# Editing a minibinder against a Psychrobacillus NUDIX protein

The target is a NUDIX domain-containing protein from Psychrobacillus, possibly just one domain of it. Its site lies mostly on beta strands and mixes hydrophobic side chains with charged ones.

Target sequence: MIKRNSAKAIIIDDKRILVIKLHENNEIYYILPGGGQETGEILHEALKRECREEAGAEIIIGDIIFVREYIGKNHELAGRHGDYHQTEFMFLCKVEPLNFAKSTLPDRGQIGLEWIPISS

Starting minibinder, 72 residues: MEIKINDDITLEIEIDDKDVTVESNEDVDVTATLILGLLSIDVDGGETYIVFLTDDSSLYLMNGDNKLKKIK

Here is the predicted structure of the unmutated complex.
């Protein structure tokens, strides 16, 4: 069992949330930008690095608004995350500038970025 | 609205402006927090879920596997 921290960005602009769209194993799903904290990184550093890698985005990090835990063995992704006990810190963020310079490093199965409207 | 978060637990959620009430079909403690249209649901003895509605009344749920999926 590997205990790790991760940071996720909740990026809301004009009542839309930025998500990463994936197509994997004939399934379409989304994830928030972000990922695991590496040794020697503080959470803000990990989140900035992941957003650059996944979305080509420079972010301004605000407050933590949610904290989640999960244990990979309890979920359908157990084959890939089965060894993880993860604490996930979810930060409210802004992207600046809104025009994304494309980094070329999508995750496996990533097919794009999408803004999903949130009901007013 | 009604959300089935696993095989055993179904939540009845009502949002009236800023007021959120959550009831479970099981005897578990449930806490919900609404921030910027995102509903965070903590189930005592379980995991945290994120839920939101879209403008076209689609419902999205993120469970413990970090996948955000349209469920309605």
């Amino acid at each position: 069992m590997i205990k790790r921290n991760s940071a996720k960005a909740i990026i809301i602009d004009d009542k839309r949330i930025l998500v990463i769209k994936l197509h994997e194993n004939n399934e379409i799903y989304y994830i928030l930008p972000g990922g695991g904290q590496e040794t020697g990184e503080i959470l803000h550093e990990a989140l900035k690095r992941e957003c650059r890698e996944e979305a080509g985005a420079e972010i301004i990090i605000g407050d933590i608004i949610f904290v989640r835990e999960y244990i990979g063995k309890n979920h359908e992704l157990a084959g890939r995350h089965g060894d993880y006990h993860q604490t996930e810190f979810m930060f409210l963020c802004k992207v600046e500038p809104l025009n994304f310079a494309k980094s070329t490093l999508p995750d496996r199965g990533q097919i794009g970025l999408e803004w999903i409207p949130i009901s007013s | 609205m009604e959300i089935k978060i696993n095989d055993d637990i179904t939540l009845e959620i009502e949002i009236d402006d800023k007021d959120v009430t959550v009831e479970s079909n099981e005897d578990v403690d449930v806490t919900a927090t609404l921030i910027l249209g995102l509903l965070s649901i903590d189930v005592d003895g379980g995991e945290t879920y994120i839920v939101f509605l879209t403008d076209d009344s689609s419902l999205y749920l993120m469970n413990g596997d970090n996948k955000l999926k349209k469920i309605k």

Every structure and binding outcome here comes from computational prediction, and none is measured. Each design edits the working design, meaning the best so far, and is compared with it. Target residues are labelled as such; all others belong to the binder.

## 1. K67S and L68M

Q: Is K67S with L68M an upgrade?

A: No, it is predicted to be a large downgrade. In the binder's last strand, K67 forms salt bridges with target E27 and E76, which serine loses. M68 keeps the backbone hydrogen bond to target Y30 and adds packing against target V19, I31 and L32. The lost charge may outweigh that packing, though neither edit is tested alone.

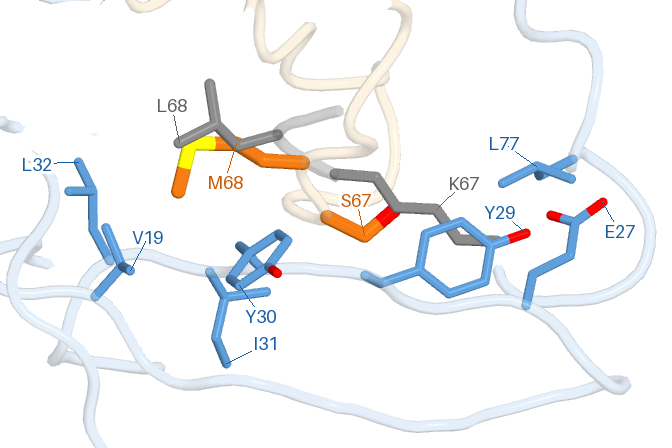
K67S and L68M near target E27, Y29, Y30 and L32, with old side chains gray, new ones orange and target residues blue. In every panel, a dashed line is a polar contact in that particular model; the description keeps to bonds found in a majority of the models.

## 2. L38D

Q: Would L38D help or hurt the interaction?

A: It is predicted to hurt badly. Strand residue L38 rests against target I10, I17, F66 and I118; with aspartate, the binder cannot be placed reliably. The likely cause is the cost of burying a charge in a hydrophobic patch.

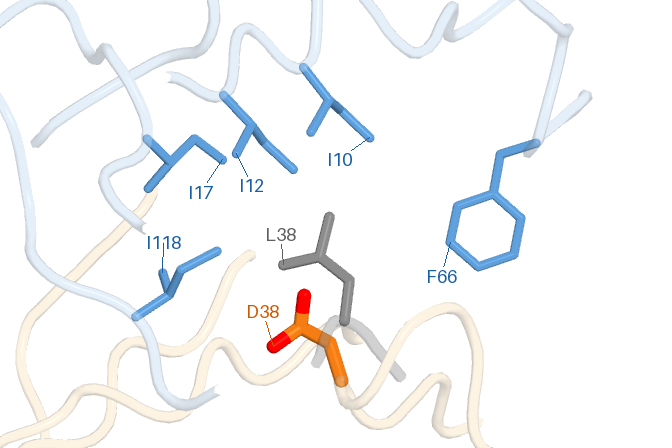
L38D among target I10, I17, F66 and I118.

## 3. L38P and D55G

Q: Do L38P and D55G make the binder less effective?

A: Yes, far less effective in the prediction, with no dependable bound structure. Proline removes leucine's hydrophobic reach and may distort the strand. Glycine may loosen the loop where D55 grazes target P117, I118 and S119. Either could contribute.

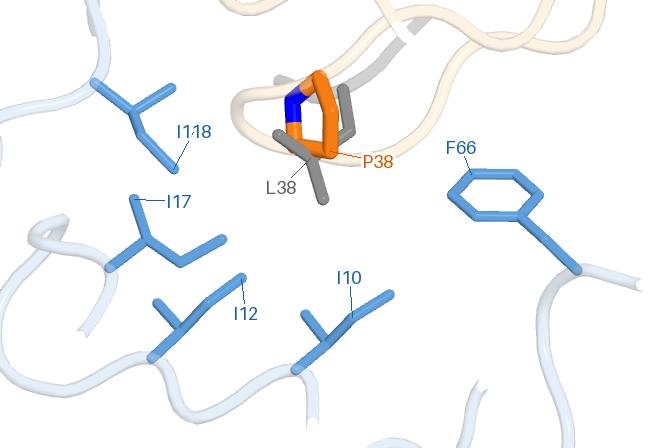
L38P laid onto the earlier design's pose, beside target I10, I17 and F66.

## 4. D65E

Q: Should the D65E variant bind worse than the working design?

A: No, it is expected to bind better. Loop residue D65 lies against target H75, close to the like charge of target E76. E65 only brushes target Y70 and K73, so the longer side chain may ease the repulsion. Elsewhere, I50 gains contact with target M90 and D55 a backbone hydrogen bond with target P117, while L36 and L38 shed some packing. D65E is carried forward.

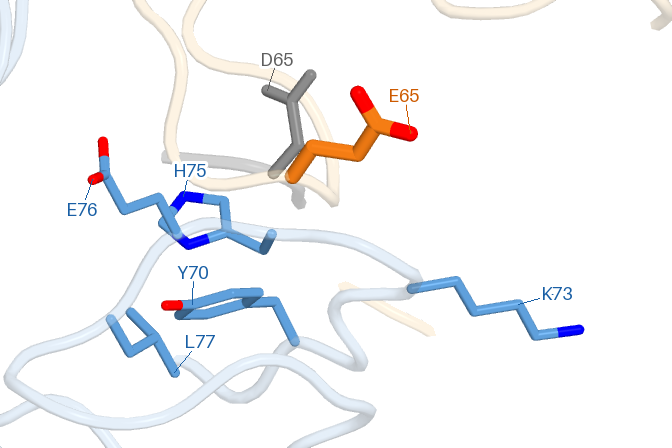
D65E with target Y70, K73, H75 and E76.

## 5. L36M and Y60F

Q: Is L36M with Y60F an upgrade?

A: No, a predicted downgrade. Loop residue 36 keeps target L92 and adds target I12, while strand residue 60 meets target Y30 and I116 with or without its hydroxyl. These local contacts do not explain the decline, though D55 loses its backbone bond to target P117.

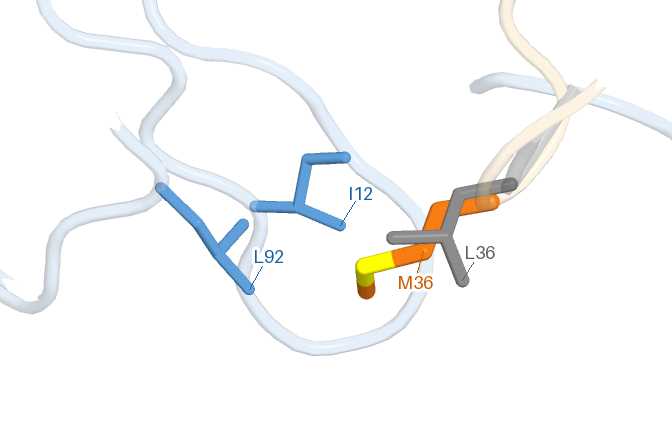
L36M beside target I12 and L92.

## 6. L38V and N63W

Q: Would L38V with N63W help or hurt?

A: The pair is computed to hurt greatly. The shorter V38 keeps target F66 but loses target I10 and I17. Strand residue 63 trades a backbone hydrogen bond to target R68 for packing against target H75, and G64 bonds to target R68 instead. Poorer filling of the hydrophobic patch is one plausible cause.

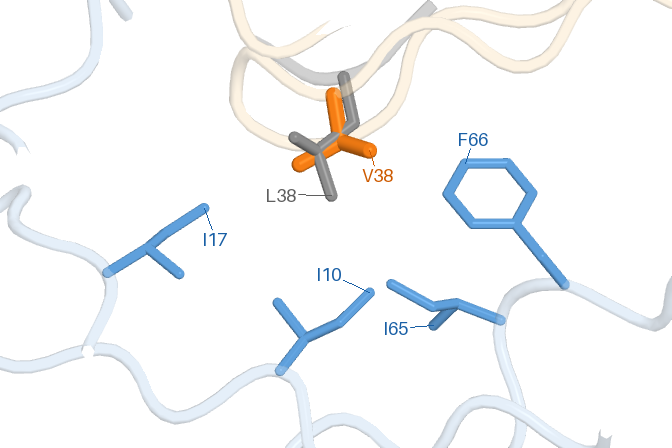
L38V with target I10, I17 and F66.

## 7. L53N and D55W

Q: Do L53N and D55W render the binder less effective?

A: Yes, predicted binding is far poorer. L53 and D55 form backbone hydrogen bonds with target S119 and P117 respectively, and the variant has no trustworthy placement. The new side chains may disturb the strand and loop that position those bonds.

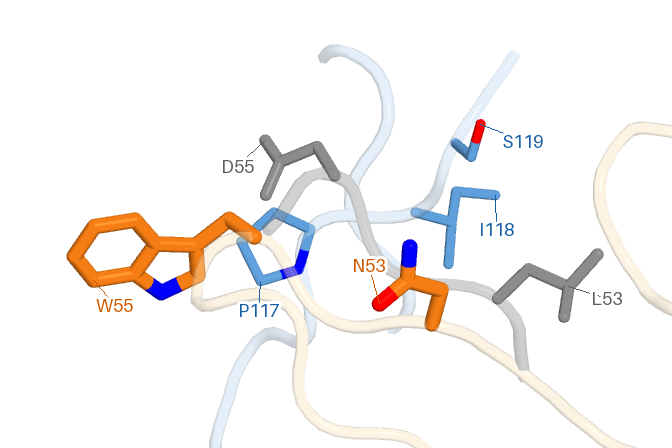
L53N and D55W laid onto the earlier design's pose, near target P117, I118 and S119.

## 8. L36F and K67L

Q: Should the variant with L36F and K67L bind worse?

A: Yes, it is expected to bind far worse. F36 adds target I12 and I65 to its contact with target L92. Position 67 loses its salt bridge to target E27, and leucine instead meets target V19, Y30 and I31. It also makes the backbone bond to target Y30 previously made by L68, suggesting that the strand slips out of register.

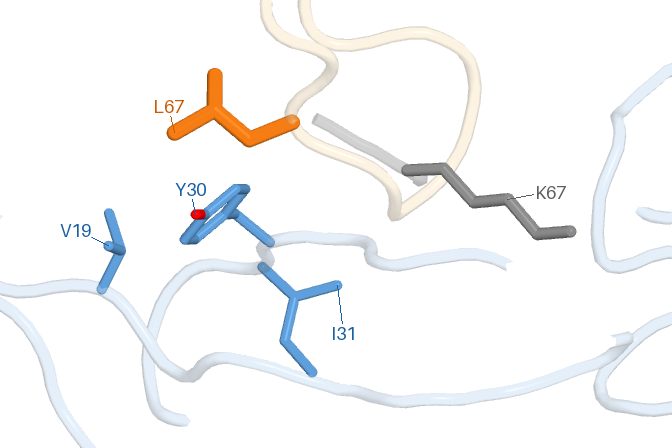
K67L near target V19, Y30 and I31, with the old binder laid onto the new pose.

## 9. L38I and E47S

Q: Is L38I with E47S an upgrade?

A: No, the prediction is more of a sidegrade. Isoleucine reaches target I10, I17 and F66 as leucine does, probably because it matches leucine's size and hydrophobicity. Strand residue 47 goes from no stable contact to a faint touch on target E69 and N74. Neither edit is kept.

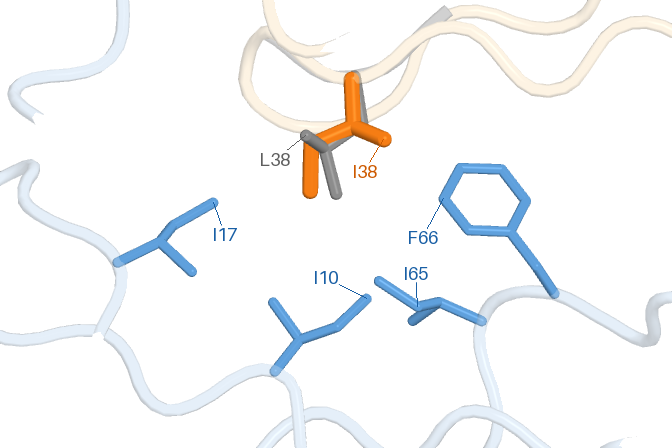
L38I among target I10, I17 and F66.

## 10. E47H and D55S

Q: Would E47H with D55S help or hurt?

A: Neither, really, according to the prediction. Position 47 has no lasting target contact either way. S55 loses packing against target P117 but preserves the backbone bond, which evidently does not require aspartate. The working design stands.

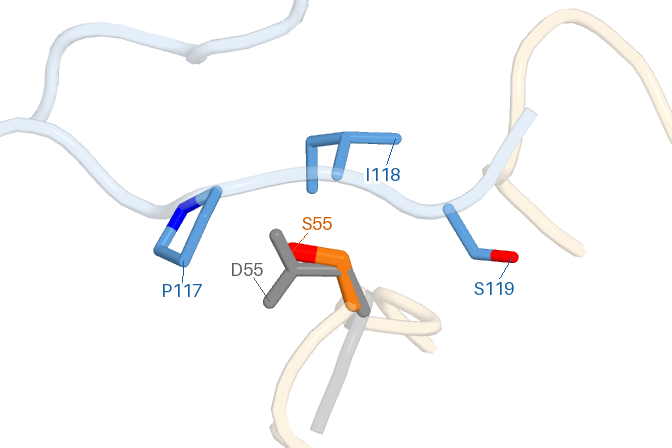
D55S beside target P117, I118 and S119.

## 11. L38A and M62L

Q: Do L38A and M62L make the binder less effective?

A: Yes, much less effective as modelled. A38 loses target I10 and I17 and scarcely reaches target F66. On its strand, L62 keeps methionine's contacts with target R68 and M90 but loses target L32. Both edits shorten hydrophobic side chains, probably leaving gaps.

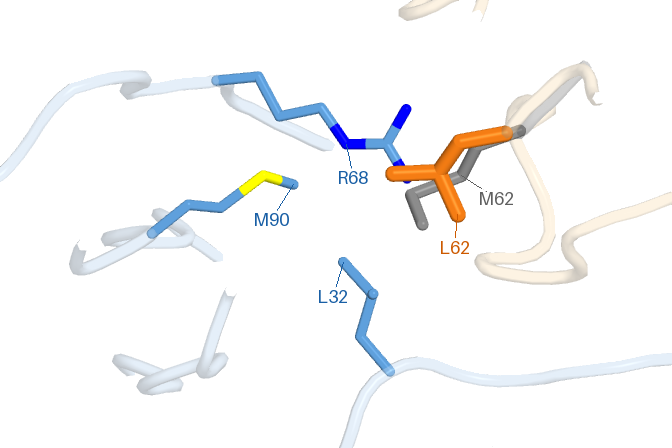
M62L with target L32, R68 and M90.

## 12. I50W

Q: Should the I50W variant bind worse than the working design?

A: Yes, far worse is the prediction. Strand residue I50 fits against target F66, R68 and M90, and tryptophan yields no convincing complex. Its double ring is probably too bulky for this space.

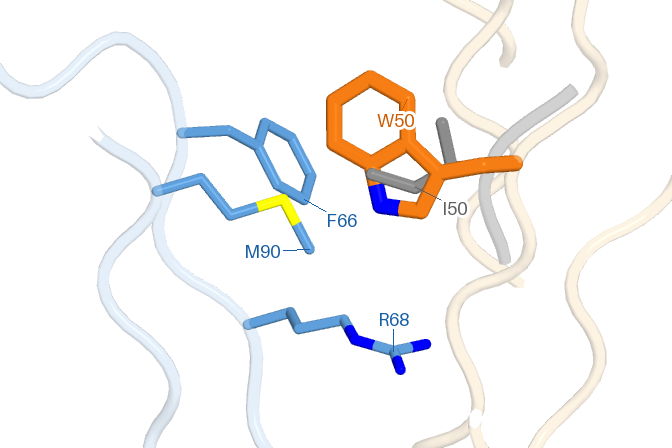
I50W near target F66, R68 and M90.

## 13. F52I and L68I

Q: Is F52I with L68I an upgrade?

A: Yes, a predicted upgrade. Strand residue 52 exchanges target I17 and L32 for target I116. I68 retains its backbone bond and packing with target Y30 and adds target I31 and L32. Isoleucine suits strands, and similar added packing in design 1 came with the loss of K67, which may explain the contrast. Both edits are carried forward, their separate contributions unknown.

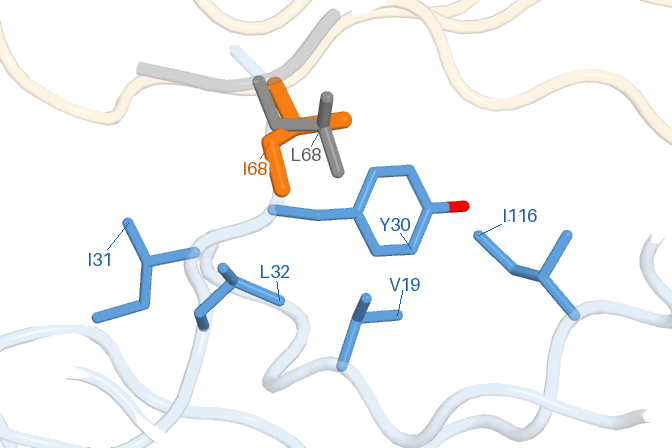
L68I beside target Y30, I31 and L32.

## 14. Y49I and I50V

Q: Would Y49I with I50V help or hurt?

A: The pair is predicted to hurt severely. Position 49 loses only a glancing contact with target R68, but shortening I50 removes close packing against target F66 and M90. Hydrogen bonds from N63 to target R68, and from N66 to target R68 and E88, also disappear. The packing may help hold those polar groups in place.

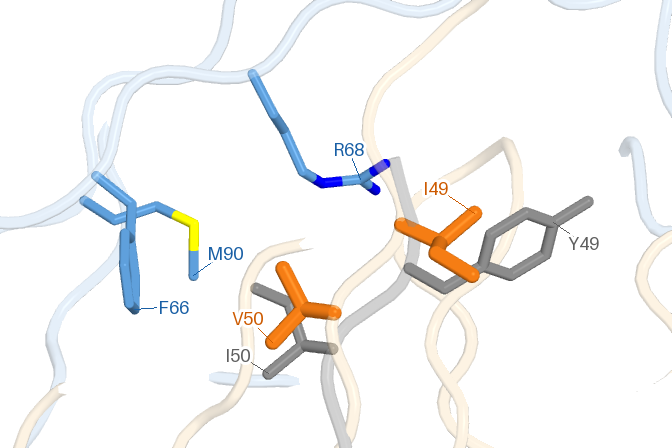
Y49I and I50V with target F66, R68 and M90.

## 15. K69R

Q: Does K69R render the binder less effective?

A: No, it is computed to be about equally effective. In the last strand, arginine preserves the salt bridge to target E27, though packing against target Y29 and the salt bridge from K67 drop away. Either positive side chain seems acceptable, and K69 stays.

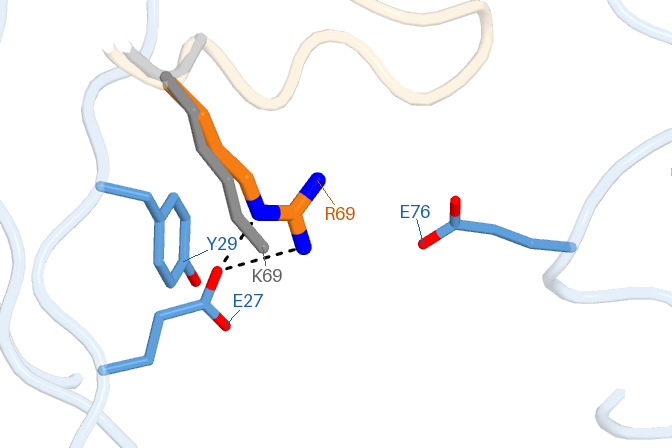
K69R near target E27, Y29 and E76.

## 16. L38Y and N66V

Q: Should the variant with L38Y and N66V bind worse?

A: Yes, it is expected to bind far worse, and its placement is uncertain. Tyrosine may crowd target I10, I17 and F66, while valine cannot make the side-chain hydrogen bonds that asparagine offers target R68 and E88. The two effects cannot be separated.

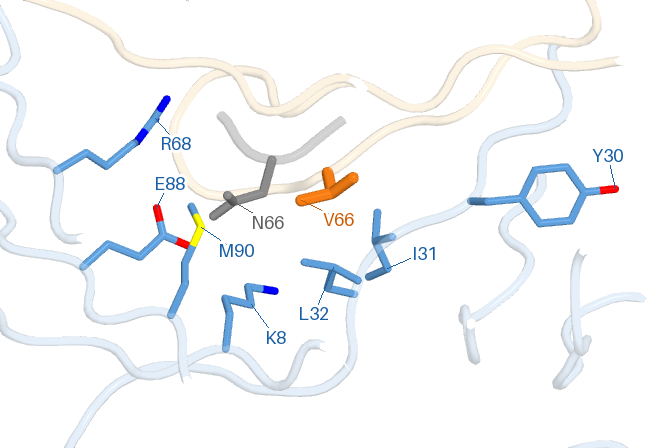
N66V with target K8, R68 and E88.

## 17. I50V and T54D

Q: Is I50V with T54D an upgrade?

A: No, a steep predicted downgrade. V50 again loses packing against target F66 and M90. Strand residue 54 only skims target P117 and S119 before and after, and K67 loses its salt bridge to target E27. Together with design 14, this casts suspicion on I50V without isolating it.

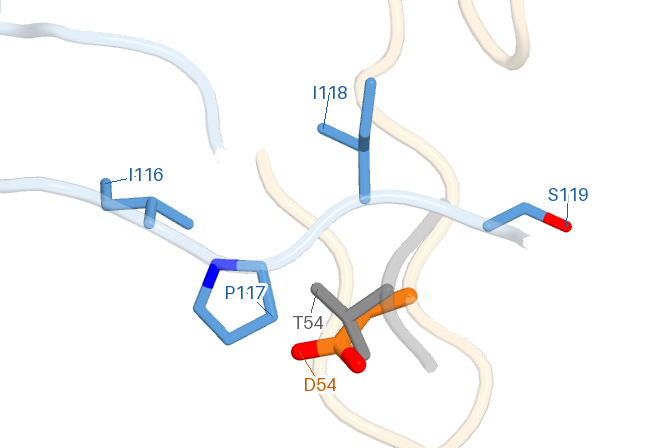
T54D beside target I116, P117, I118 and S119.

## 18. G37A and G64P

Q: Would G37A with G64P help or hurt?

A: The pair is predicted to help. G37 hardly reaches target S119, whereas alanine settles against target I118 and S119. Position 64 stays in light contact with target R68 and Y70. Replacing these loop glycines may reduce flexibility as well as add packing, though neither edit can take sole credit. Both are carried forward.

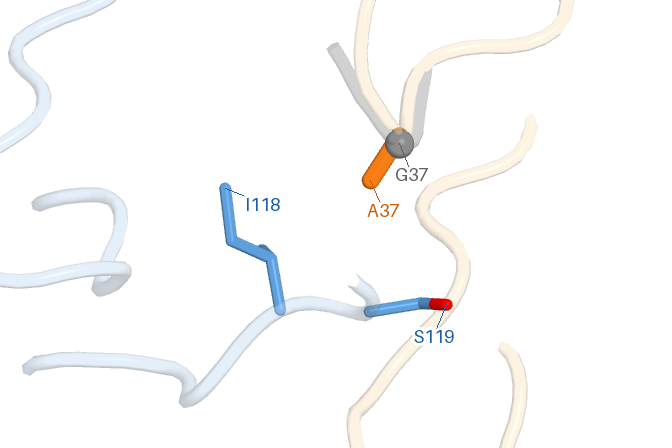
G37A beside target I118 and S119.

## The final design

Design 18 is the overall best, combining G37A, F52I, G64P, D65E and L68I. It is predicted to bind far better than the start, with a confidently modelled interface.

Final sequence: MEIKINDDITLEIEIDDKDVTVESNEDVDVTATLILALLSIDVDGGETYIVILTDDSSLYLMNPENKIKKIK

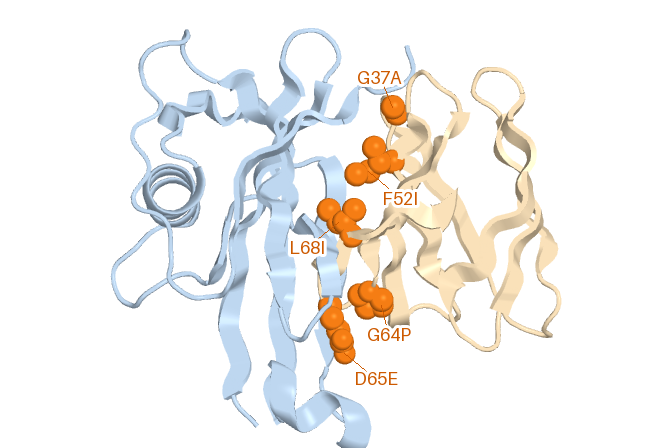
The final complex, with the target pale blue, the binder pale orange and side chains that differ from the start as orange spheres.

## What this target wants from a binder

The predictions favor a closely fitted hydrophobic centre: leucine or isoleucine at binder position 38 against target I10 and F66, and isoleucine at 50 against target F66 and M90. I35, A37, Y60, M62 and I68 extend that packing. Backbone hydrogen bonds join binder positions 53, 55 and 68 to target S119, P117 and Y30, so side chains there should preserve the local shape.

Around this centre, the favored designs have asparagine at 66 for target R68 and E88, and positive side chains at 67 and 69 for target E27. Glutamate is preferred to aspartate at 65, where it ends up hydrogen bonding to target Y70, and alanine at 37 with proline at 64 is preferred to the glycines.

The predictions argue most directly against a negative charge at 38 and great bulk at 50. Paired edits also caution against smaller residues at either position, proline or tyrosine at 38, and removing the polar group at 66 or the charge at 67. Extra hydrophobic contact alone does not ensure better predicted binding.